The starting design is a 64-residue helical minibinder aimed at a bacterial DUF488 domain-containing protein. Every structure and binding effect described here is computed, and nothing has been measured.

Target sequence: MARRRHAIHLKRAYAAAAPEDGQRLLIDALWPRGVSKEALQAEAWLKGLAPSTALRTWFGHDPARWEAFRERYFAELEANPQAVAELRAYLDRGAVTLLYGARDETHNNAVALRQWLQSKPASGRR

Starting binder: MPEFYREIFRGGSEEEQEELLEEYLEQKQDELLERDDEESRRRRDELWEEFEAALYEIRRRAAQ

Structure prediction before any mutation:
């Protein structure tokens, strides 16, 4: 068995940390407003996984742009294998919680990243 | 932040101005996060207030 499929949880950076969160990883480009390092308890800040500044400003958290955002963000992830590999190293060790700041808990970068990770086999499908 | 404001509003479209503003926020946040003392936290709060005010002004001007 070459790969383990550990849980990938999503949690707003403003919600309280809990022991069941496992490895807490911040994946936003910006540090969450008003949250101390002690409160966030992020094991790492993986800024390389954040959508580009241009993509974030274009999206503006507009649900009508969600599908196009996902496509463009997935392309950015495909173009940044080094950042993706860093996250996968954490996933190899155990469950992770992706921390994000967005108010919309349905249409945000953390949701898209998890969807992308879960759709990508380790070395091809099947 | 008069010089920063002037630089942002020299940008072309609303989208370009928001990109410049976000890049500025990222840069200044990174500098301030090198420390986690009370002054650094206070400055980060001020930075966010400046960012929100600038964003409001960018959008207000674009709606004119």
């Amino acid at each position: 068995m070459a790969r383990r499929r550990h849980a990938i949880h999503l949690k707003r950076a403003y919600a309280a940390a809990a022991p069941e969160d496992g490895q807490r990883l911040l994946i936003d480009a910006l540090w969450p407003r008003g949250v101390s390092k002690e409160a966030l308890q992020a094991e790492a800040w993986l800024k390389g996984l954040a959508p580009s500044t241009a993509l974030r400003t274009w999206f503006g958290h507009d649900p009508a742009r969600w599908e196009a955002f996902r496509e463009r963000y997935f392309a950015e992830l495909e173009a940044n294998p080094q950042a993706v590999a860093e996250l996968r190293a954490y996933l190899d060790r155990g469950a992770v919680t992706l921390l994000y700041g967005a108010r919309d808990e349905t249409h945000n970068n953390a949701v898209a990243l998890r969807q992308w990770l879960q759709s990508k086999p380790a070395s091809g499908r099947r | 932040m008069p010089e920063f404001y002037r630089e942002i509003f020299r940008g072309g479209s609303e989208e370009e101005q928001e990109e410049l503003l976000e890049e500025y926020l990222e840069q200044k946040q990174d500098e301030l996060l090198e420390r986690d003392d009370e002054e650094s936290r206070r400055r980060r709060d001020e930075l966010w207030e400046e960012f929100e005010a600038a964003l409001y002004e960018i959008r207000r001007r674009a709606a004119q």

The binder's second helix runs from the target's helical T53, A54, R56 and T57, past K47, to its loop residues L30, W31 and W45. The binder loop that follows meets target K37, and the third helix faces target R33.

Each round mutates the best design so far. Mutated residues are always the binder's, and the partners they touch are the target's.

## Round 1: Q29M + D30E + D36K

Q29 hydrogen-bonds to the W31 backbone, D30 forms a salt bridge with K47, and D36 rests on K37 near the like-charged E38. What does Q29M + D30E + D36K do?

Result: Predicted binding is greatly reduced, with no reliable pose, and the variant is dropped. Methionine cannot make Q29's hydrogen bond, though any of the three mutations could be responsible.

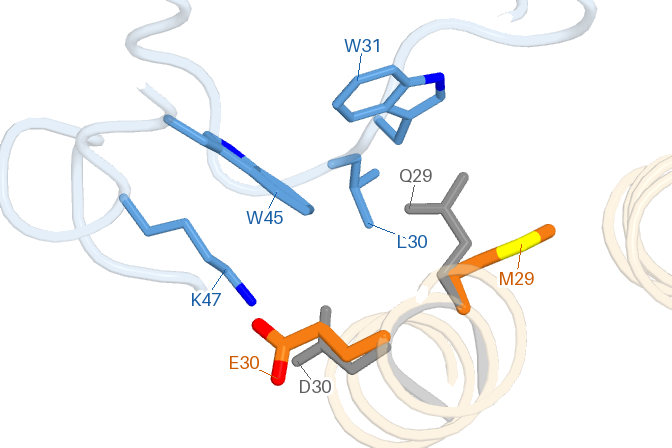
Q29M + D30E overlaid on the earlier pose, with old side chains gray, new ones orange, and target L30, W31, W45 and K47 blue. Here and below, any dashes link polar atoms that lie close in one sampled model; the description keeps to bonds found in a majority of the models.

## Round 2: E18R + E23M + Q29M

E18 grazes T57, E23 grazes T53, and Q29 bonds to W31. How does E18R + E23M + Q29M fare?

Result: It is discarded, as predicted binding is sharply reduced. No clear pose emerges. Q29M is again a suspect, without being isolated.

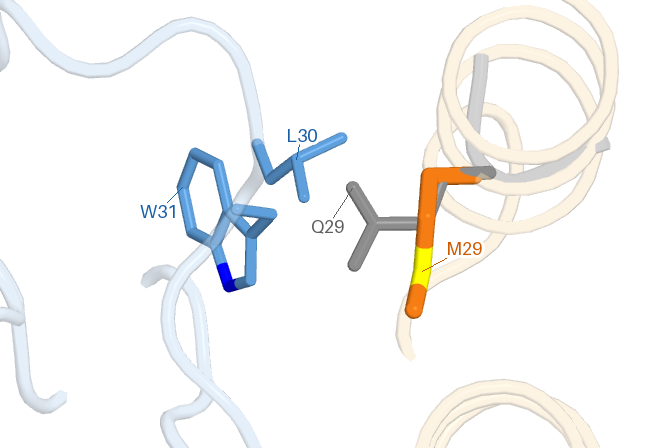
Q29M beside target L30 and W31.

## Round 3: E15L + D45L

E15 lightly touches A54, T57 and W58, while D45 just reaches R33. What if E15L + D45L makes both hydrophobic?

Result: Predicted binding is greatly reduced, so the start stands. The binder has no dependable placement, which such faint original contacts do not explain.

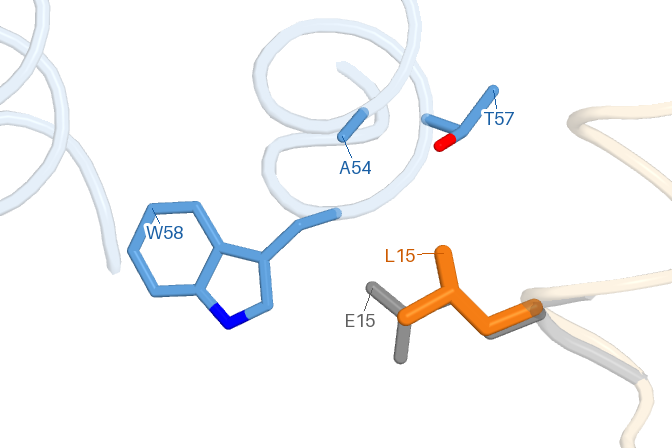
E15L overlaid on the earlier pose, near target A54, T57 and W58.

## Round 4: E26N + Q29V + D45P

E26 rests on L30, hydrogen-bonds to T53 and pairs with R56. Q29 bonds to W31, and D45 brushes R33. What follows from E26N + Q29V + D45P?

Result: Strongly reduced predicted binding rules it out. There is no convincing pose, perhaps because polar contacts are lost or proline disrupts the third helix.

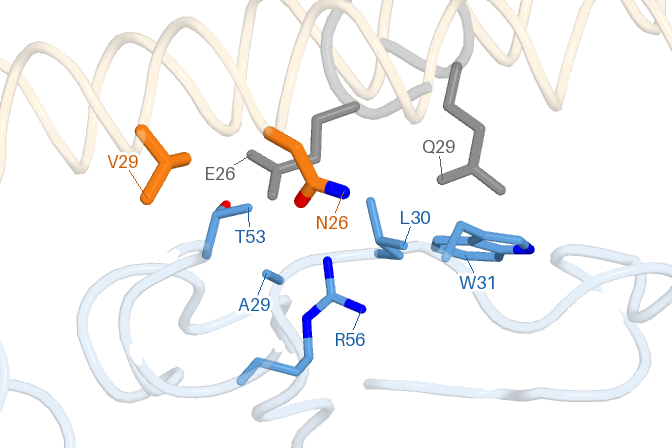
E26N + Q29V near target L30, W31, T53 and R56.

## Round 5: E18I + R41E

E18 skims T57, and R41 skims S36 and E38. Does E18I + R41E matter?

Result: Predicted binding is essentially unchanged, and neither mutation is kept. I18 settles against T57, while binder D36 loses its packing against K37.

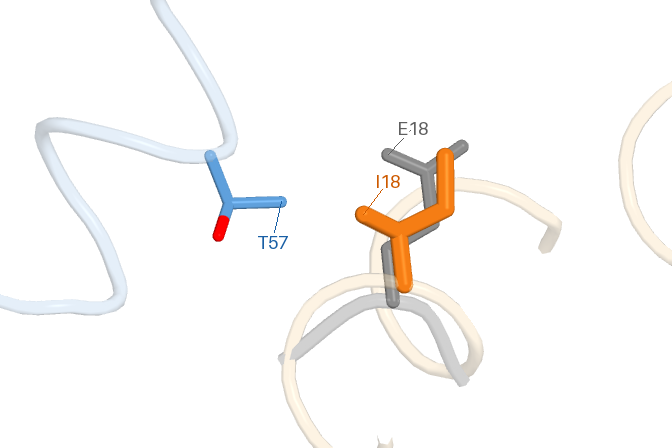
E18I beside target T57.

## Round 6: E19I + L33M

E19 lies against A54 and T57. L33 contacts W31 and W45, with a backbone hydrogen bond to K37. What comes of E19I + L33M?

Result: Predicted binding is improved, making this the best design so far. Both positions keep their partners, and M33 adds packing against K37. Isoleucine may suit the methyl groups of A54 and T57, and flexible methionine may fit more closely, but their effects cannot be separated.

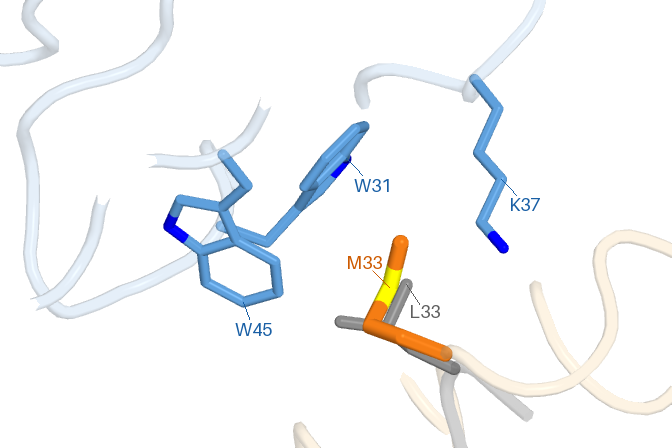
L33M among target W31, K37 and W45.

## Round 7: I19P + Q29Y

I19 sits on A54 and T57, and Q29 bonds to the W31 backbone. How does I19P + Q29Y compare?

Result: The pair is rejected, with predicted binding greatly reduced and no trustworthy pose. Proline may distort the helix, and tyrosine may be too bulky to replace glutamine.

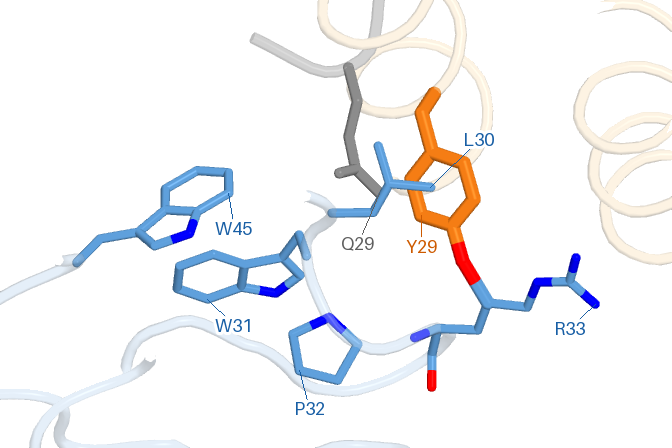
Q29Y near target L30, W31, R33 and W45.

## Round 8: E18S + D36W + W48E

E18 grazes T57, D36 now hydrogen-bonds to the K37 backbone, and W48 leans on R33. What happens with E18S + D36W + W48E?

Result: Predicted binding is heavily reduced, and none is retained. The pose is unresolved. Losing D36's bond or W48's broad ring is a plausible cause.

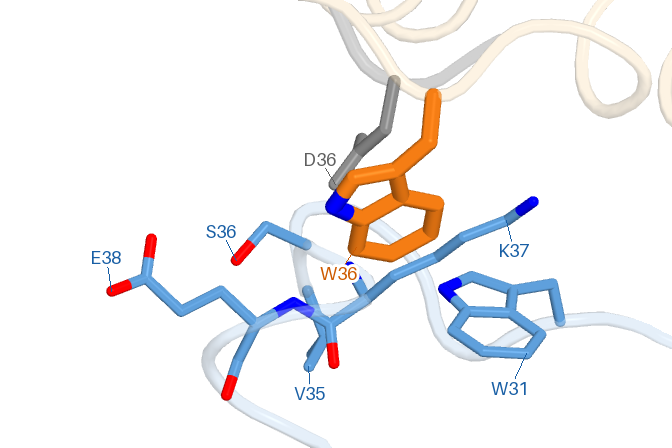
D36W overlaid on the earlier pose, near target S36, K37 and E38.

## Round 9: D30W + E52S

D30 and E52 form salt bridges with K47 and R33, respectively. What is the effect of D30W + E52S?

Result: Predicted binding is greatly reduced, so both are dropped. W30 lies against W45 and K47, S52 hardly reaches R33, and binder D36 loses its hydrogen bond. The added packing apparently cannot replace these polar contacts.

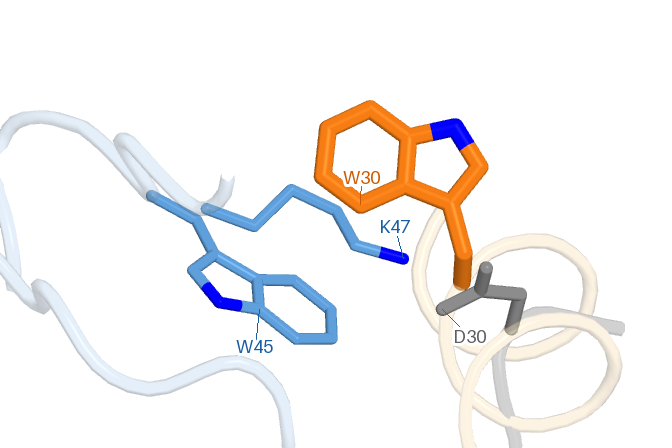
D30W beside target W45 and K47.

## Round 10: E22M + E23Y + W48E

E22 pairs with R56, both E22 and E23 touch T53, and W48 rests on R33. Where does E22M + E23Y + W48E lead?

Result: It is set aside with sharply reduced predicted binding and no reliable pose. W48E, shared with round 8, is a possible cause.

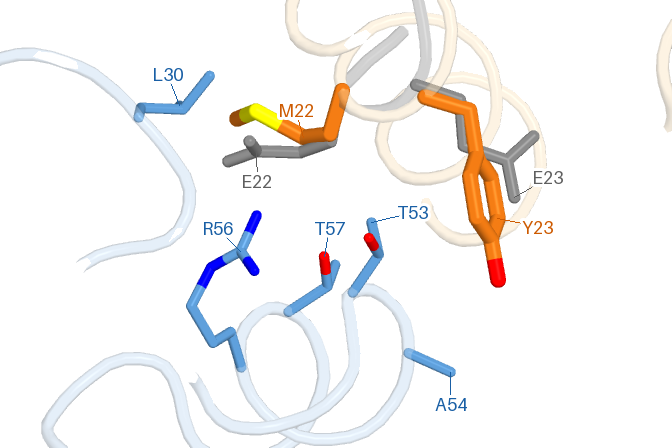
E22M + E23Y near target L30, T53, R56 and T57.

## Round 11: M1P + E49D

M1 has no lasting target contact, and E49 only brushes R33. Does M1P + E49D change anything?

Result: Predicted binding is improved, and both mutations carry forward. D49 forms a salt bridge with R33, as does binder D45. The shorter acid probably places its charge better, though M1P may also contribute.

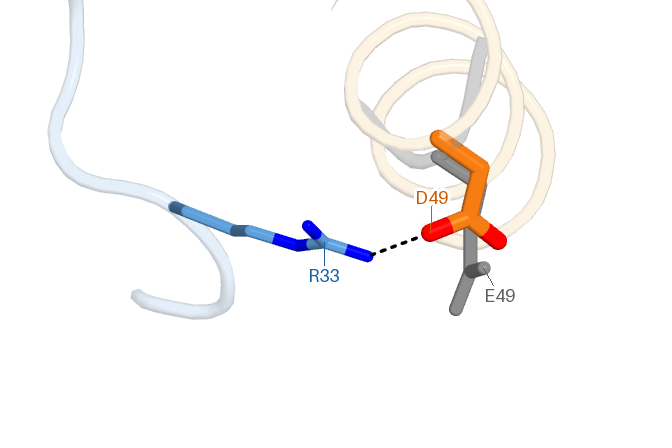
E49D beside target R33.

## Round 12: W48Y

W48 now lies against both L30 and R33. How does the smaller ring of W48Y do?

Result: Predicted binding is reduced, so tryptophan stays. Y48 keeps R33 and gains a hydrogen bond to the W31 backbone but loses L30, suggesting that broad packing is worth more here than the new bond.

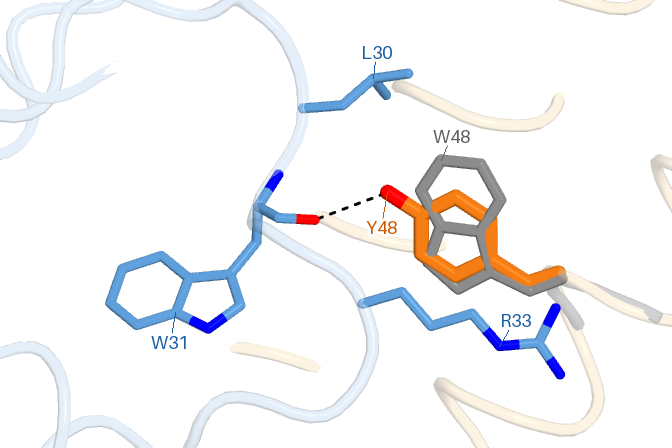
W48Y with target L30, W31 and R33.

## Round 13: E31A

E31, in the second helix, makes no persistent contact with the target. What does E31A bring?

Result: It is adopted, with improved predicted binding. A31 has no steady partner either, so contacts do not explain the gain. Alanine might stabilize the helix.

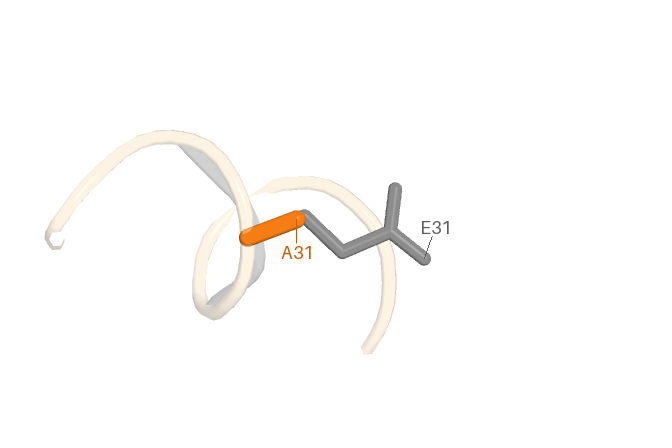
E31A, with no target residue near enough to show.

## Round 14: E15D + E26Q

E15 skims A54, T57 and W58. E26 touches L30, bonds to T53 and pairs with R56. What about E15D + E26Q?

Result: Predicted binding is about the same, and the pair is not kept. D15 has no steady contact. Q26 retains L30 and T53 without the salt bridge, which therefore seems dispensable.

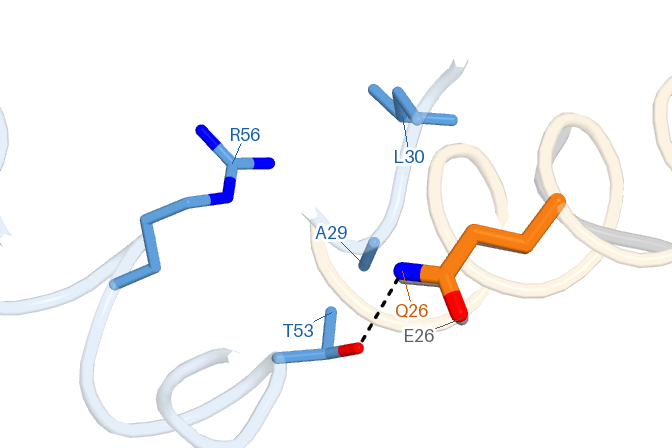
E26Q with target A29, L30, T53 and R56.

## Round 15: E22F

E22 rests on T53 and forms a salt bridge with R56. What if E22F puts a ring there?

Result: With predicted binding effectively unchanged, the best design so far stands. F22 contacts L30 instead, perhaps an even trade of charge pairing for hydrophobic packing.

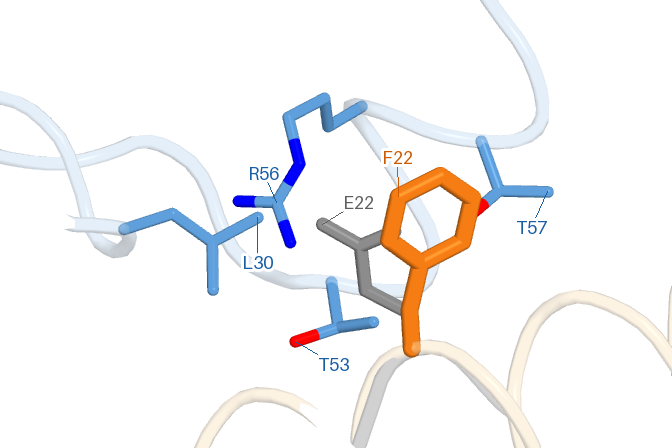
E22F near target L30, T53, R56 and T57.

## Round 16: E22D + E52K

E22 touches T53 and pairs with R56, while E52 pairs with R33. How does E22D + E52K turn out?

Result: Predicted binding is greatly reduced, and both are discarded. D22 keeps the R56 bridge and bonds to T57, but K52 puts positive charge beside R33, and binder D45 loses its bridge there. Repulsion is the likelier cause.

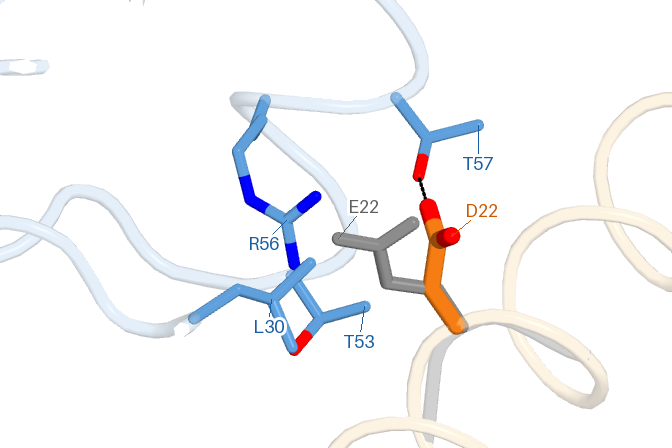
E22D near target L30, T53, R56 and T57.

## Round 17: E22Y + D36F

E22 engages T53 and R56. D36 nestles against S36 and K37, bonding to the latter's backbone. What do the rings of E22Y + D36F do?

Result: They leave predicted binding much reduced and are dropped. Y22 makes only glancing contacts. F36 meets W31 and K37, but binder M33 loses its hold on K37, so bulk in this loop may unsettle neighboring contacts.

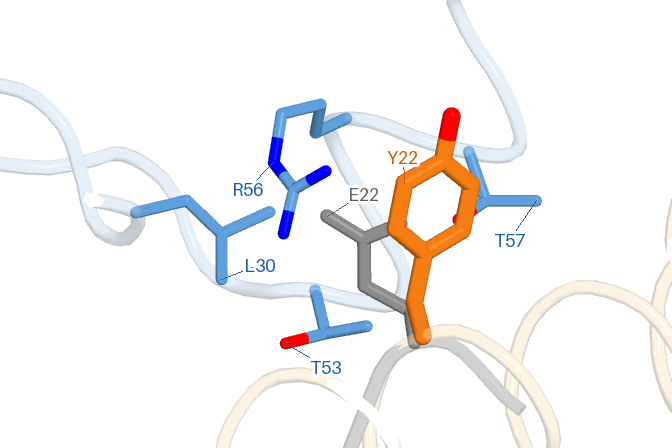
E22Y near target L30, T53, R56 and T57.

## Round 18: Q29N + D30S

Q29 touches L30 and W31 and bonds to the W31 backbone, while D30 pairs with K47. What if Q29N + D30S shortens both?

Result: Predicted binding is roughly unchanged, and neither carries forward. N29 preserves glutamine's contacts and S30 hydrogen-bonds to K47, which probably explains the tolerance.

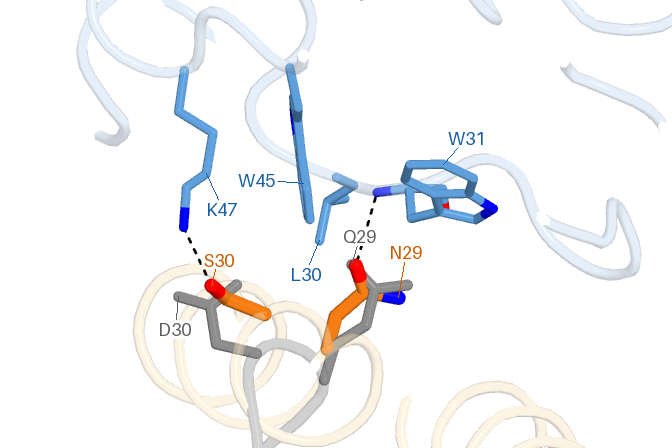
Q29N + D30S with target L30, W31, W45 and K47.

## Round 19: E22F + L25M + F51Y

E22 contacts T53 and R56, L25 rests on L30, and F51 has no steady partner. How does E22F + L25M + F51Y perform?

Result: Predicted binding is improved, and all three are kept. F22 lies against A29, L30, T53 and R56, M25 stays on L30, and Y51 grazes R56. Binder E26 gives up its T53 and R56 bonds for a salt bridge with K47. Since E22F alone was neutral, the gain seems to need one or both companions, perhaps to seat the ring.

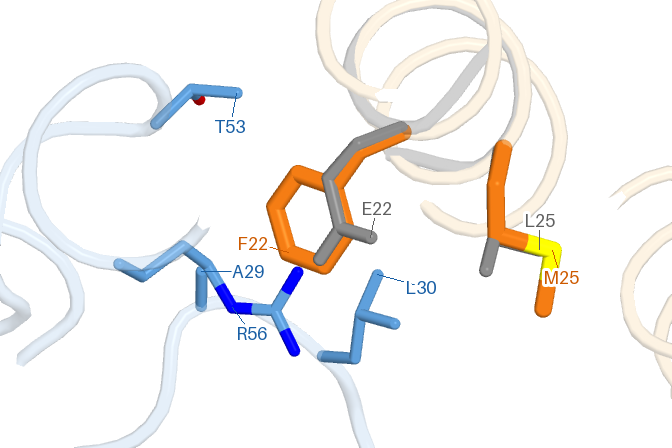
E22F + L25M with target A29, L30, T53 and R56.

## The final design

The overall best design carries M1P + E19I + E22F + L25M + E31A + L33M + E49D + F51Y, and its predicted binding is greatly improved over the start.

Final binder: PPEFYREIFRGGSEEEQEILLFEYMEQKQDALMERDDEESRRRRDELWDEYEAALYEIRRRAAQ

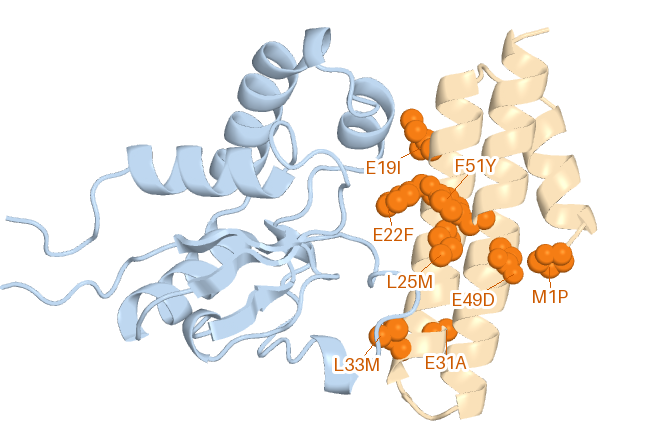
The whole final complex, with the target pale blue, the binder pale orange, and side chains that differ from the start as orange spheres.

## What this target wants

Along the binder's second helix, the predictions favor hydrophobic side chains: I19 on target T53, A54 and T57, F22 and M25 around target L30, and M33 against target W31 and W45. These arrived in combinations, so their individual worth is uncertain.

They also favor compact polar anchors: an amide at binder position 29 for the target's W31 backbone, aspartate or serine at 30 for target K47, and aspartate at 36 for the target's K37 backbone. Target R33 is best served by binder W48 together with the acids D45, D49 and E52.

The predictions argue against shrinking W48 to tyrosine. Less directly, through combined mutations, they disfavor removing or reversing the acids around target R33, placing large rings at binder positions 30 or 36, losing the amide at 29, and putting proline inside the contacting helices.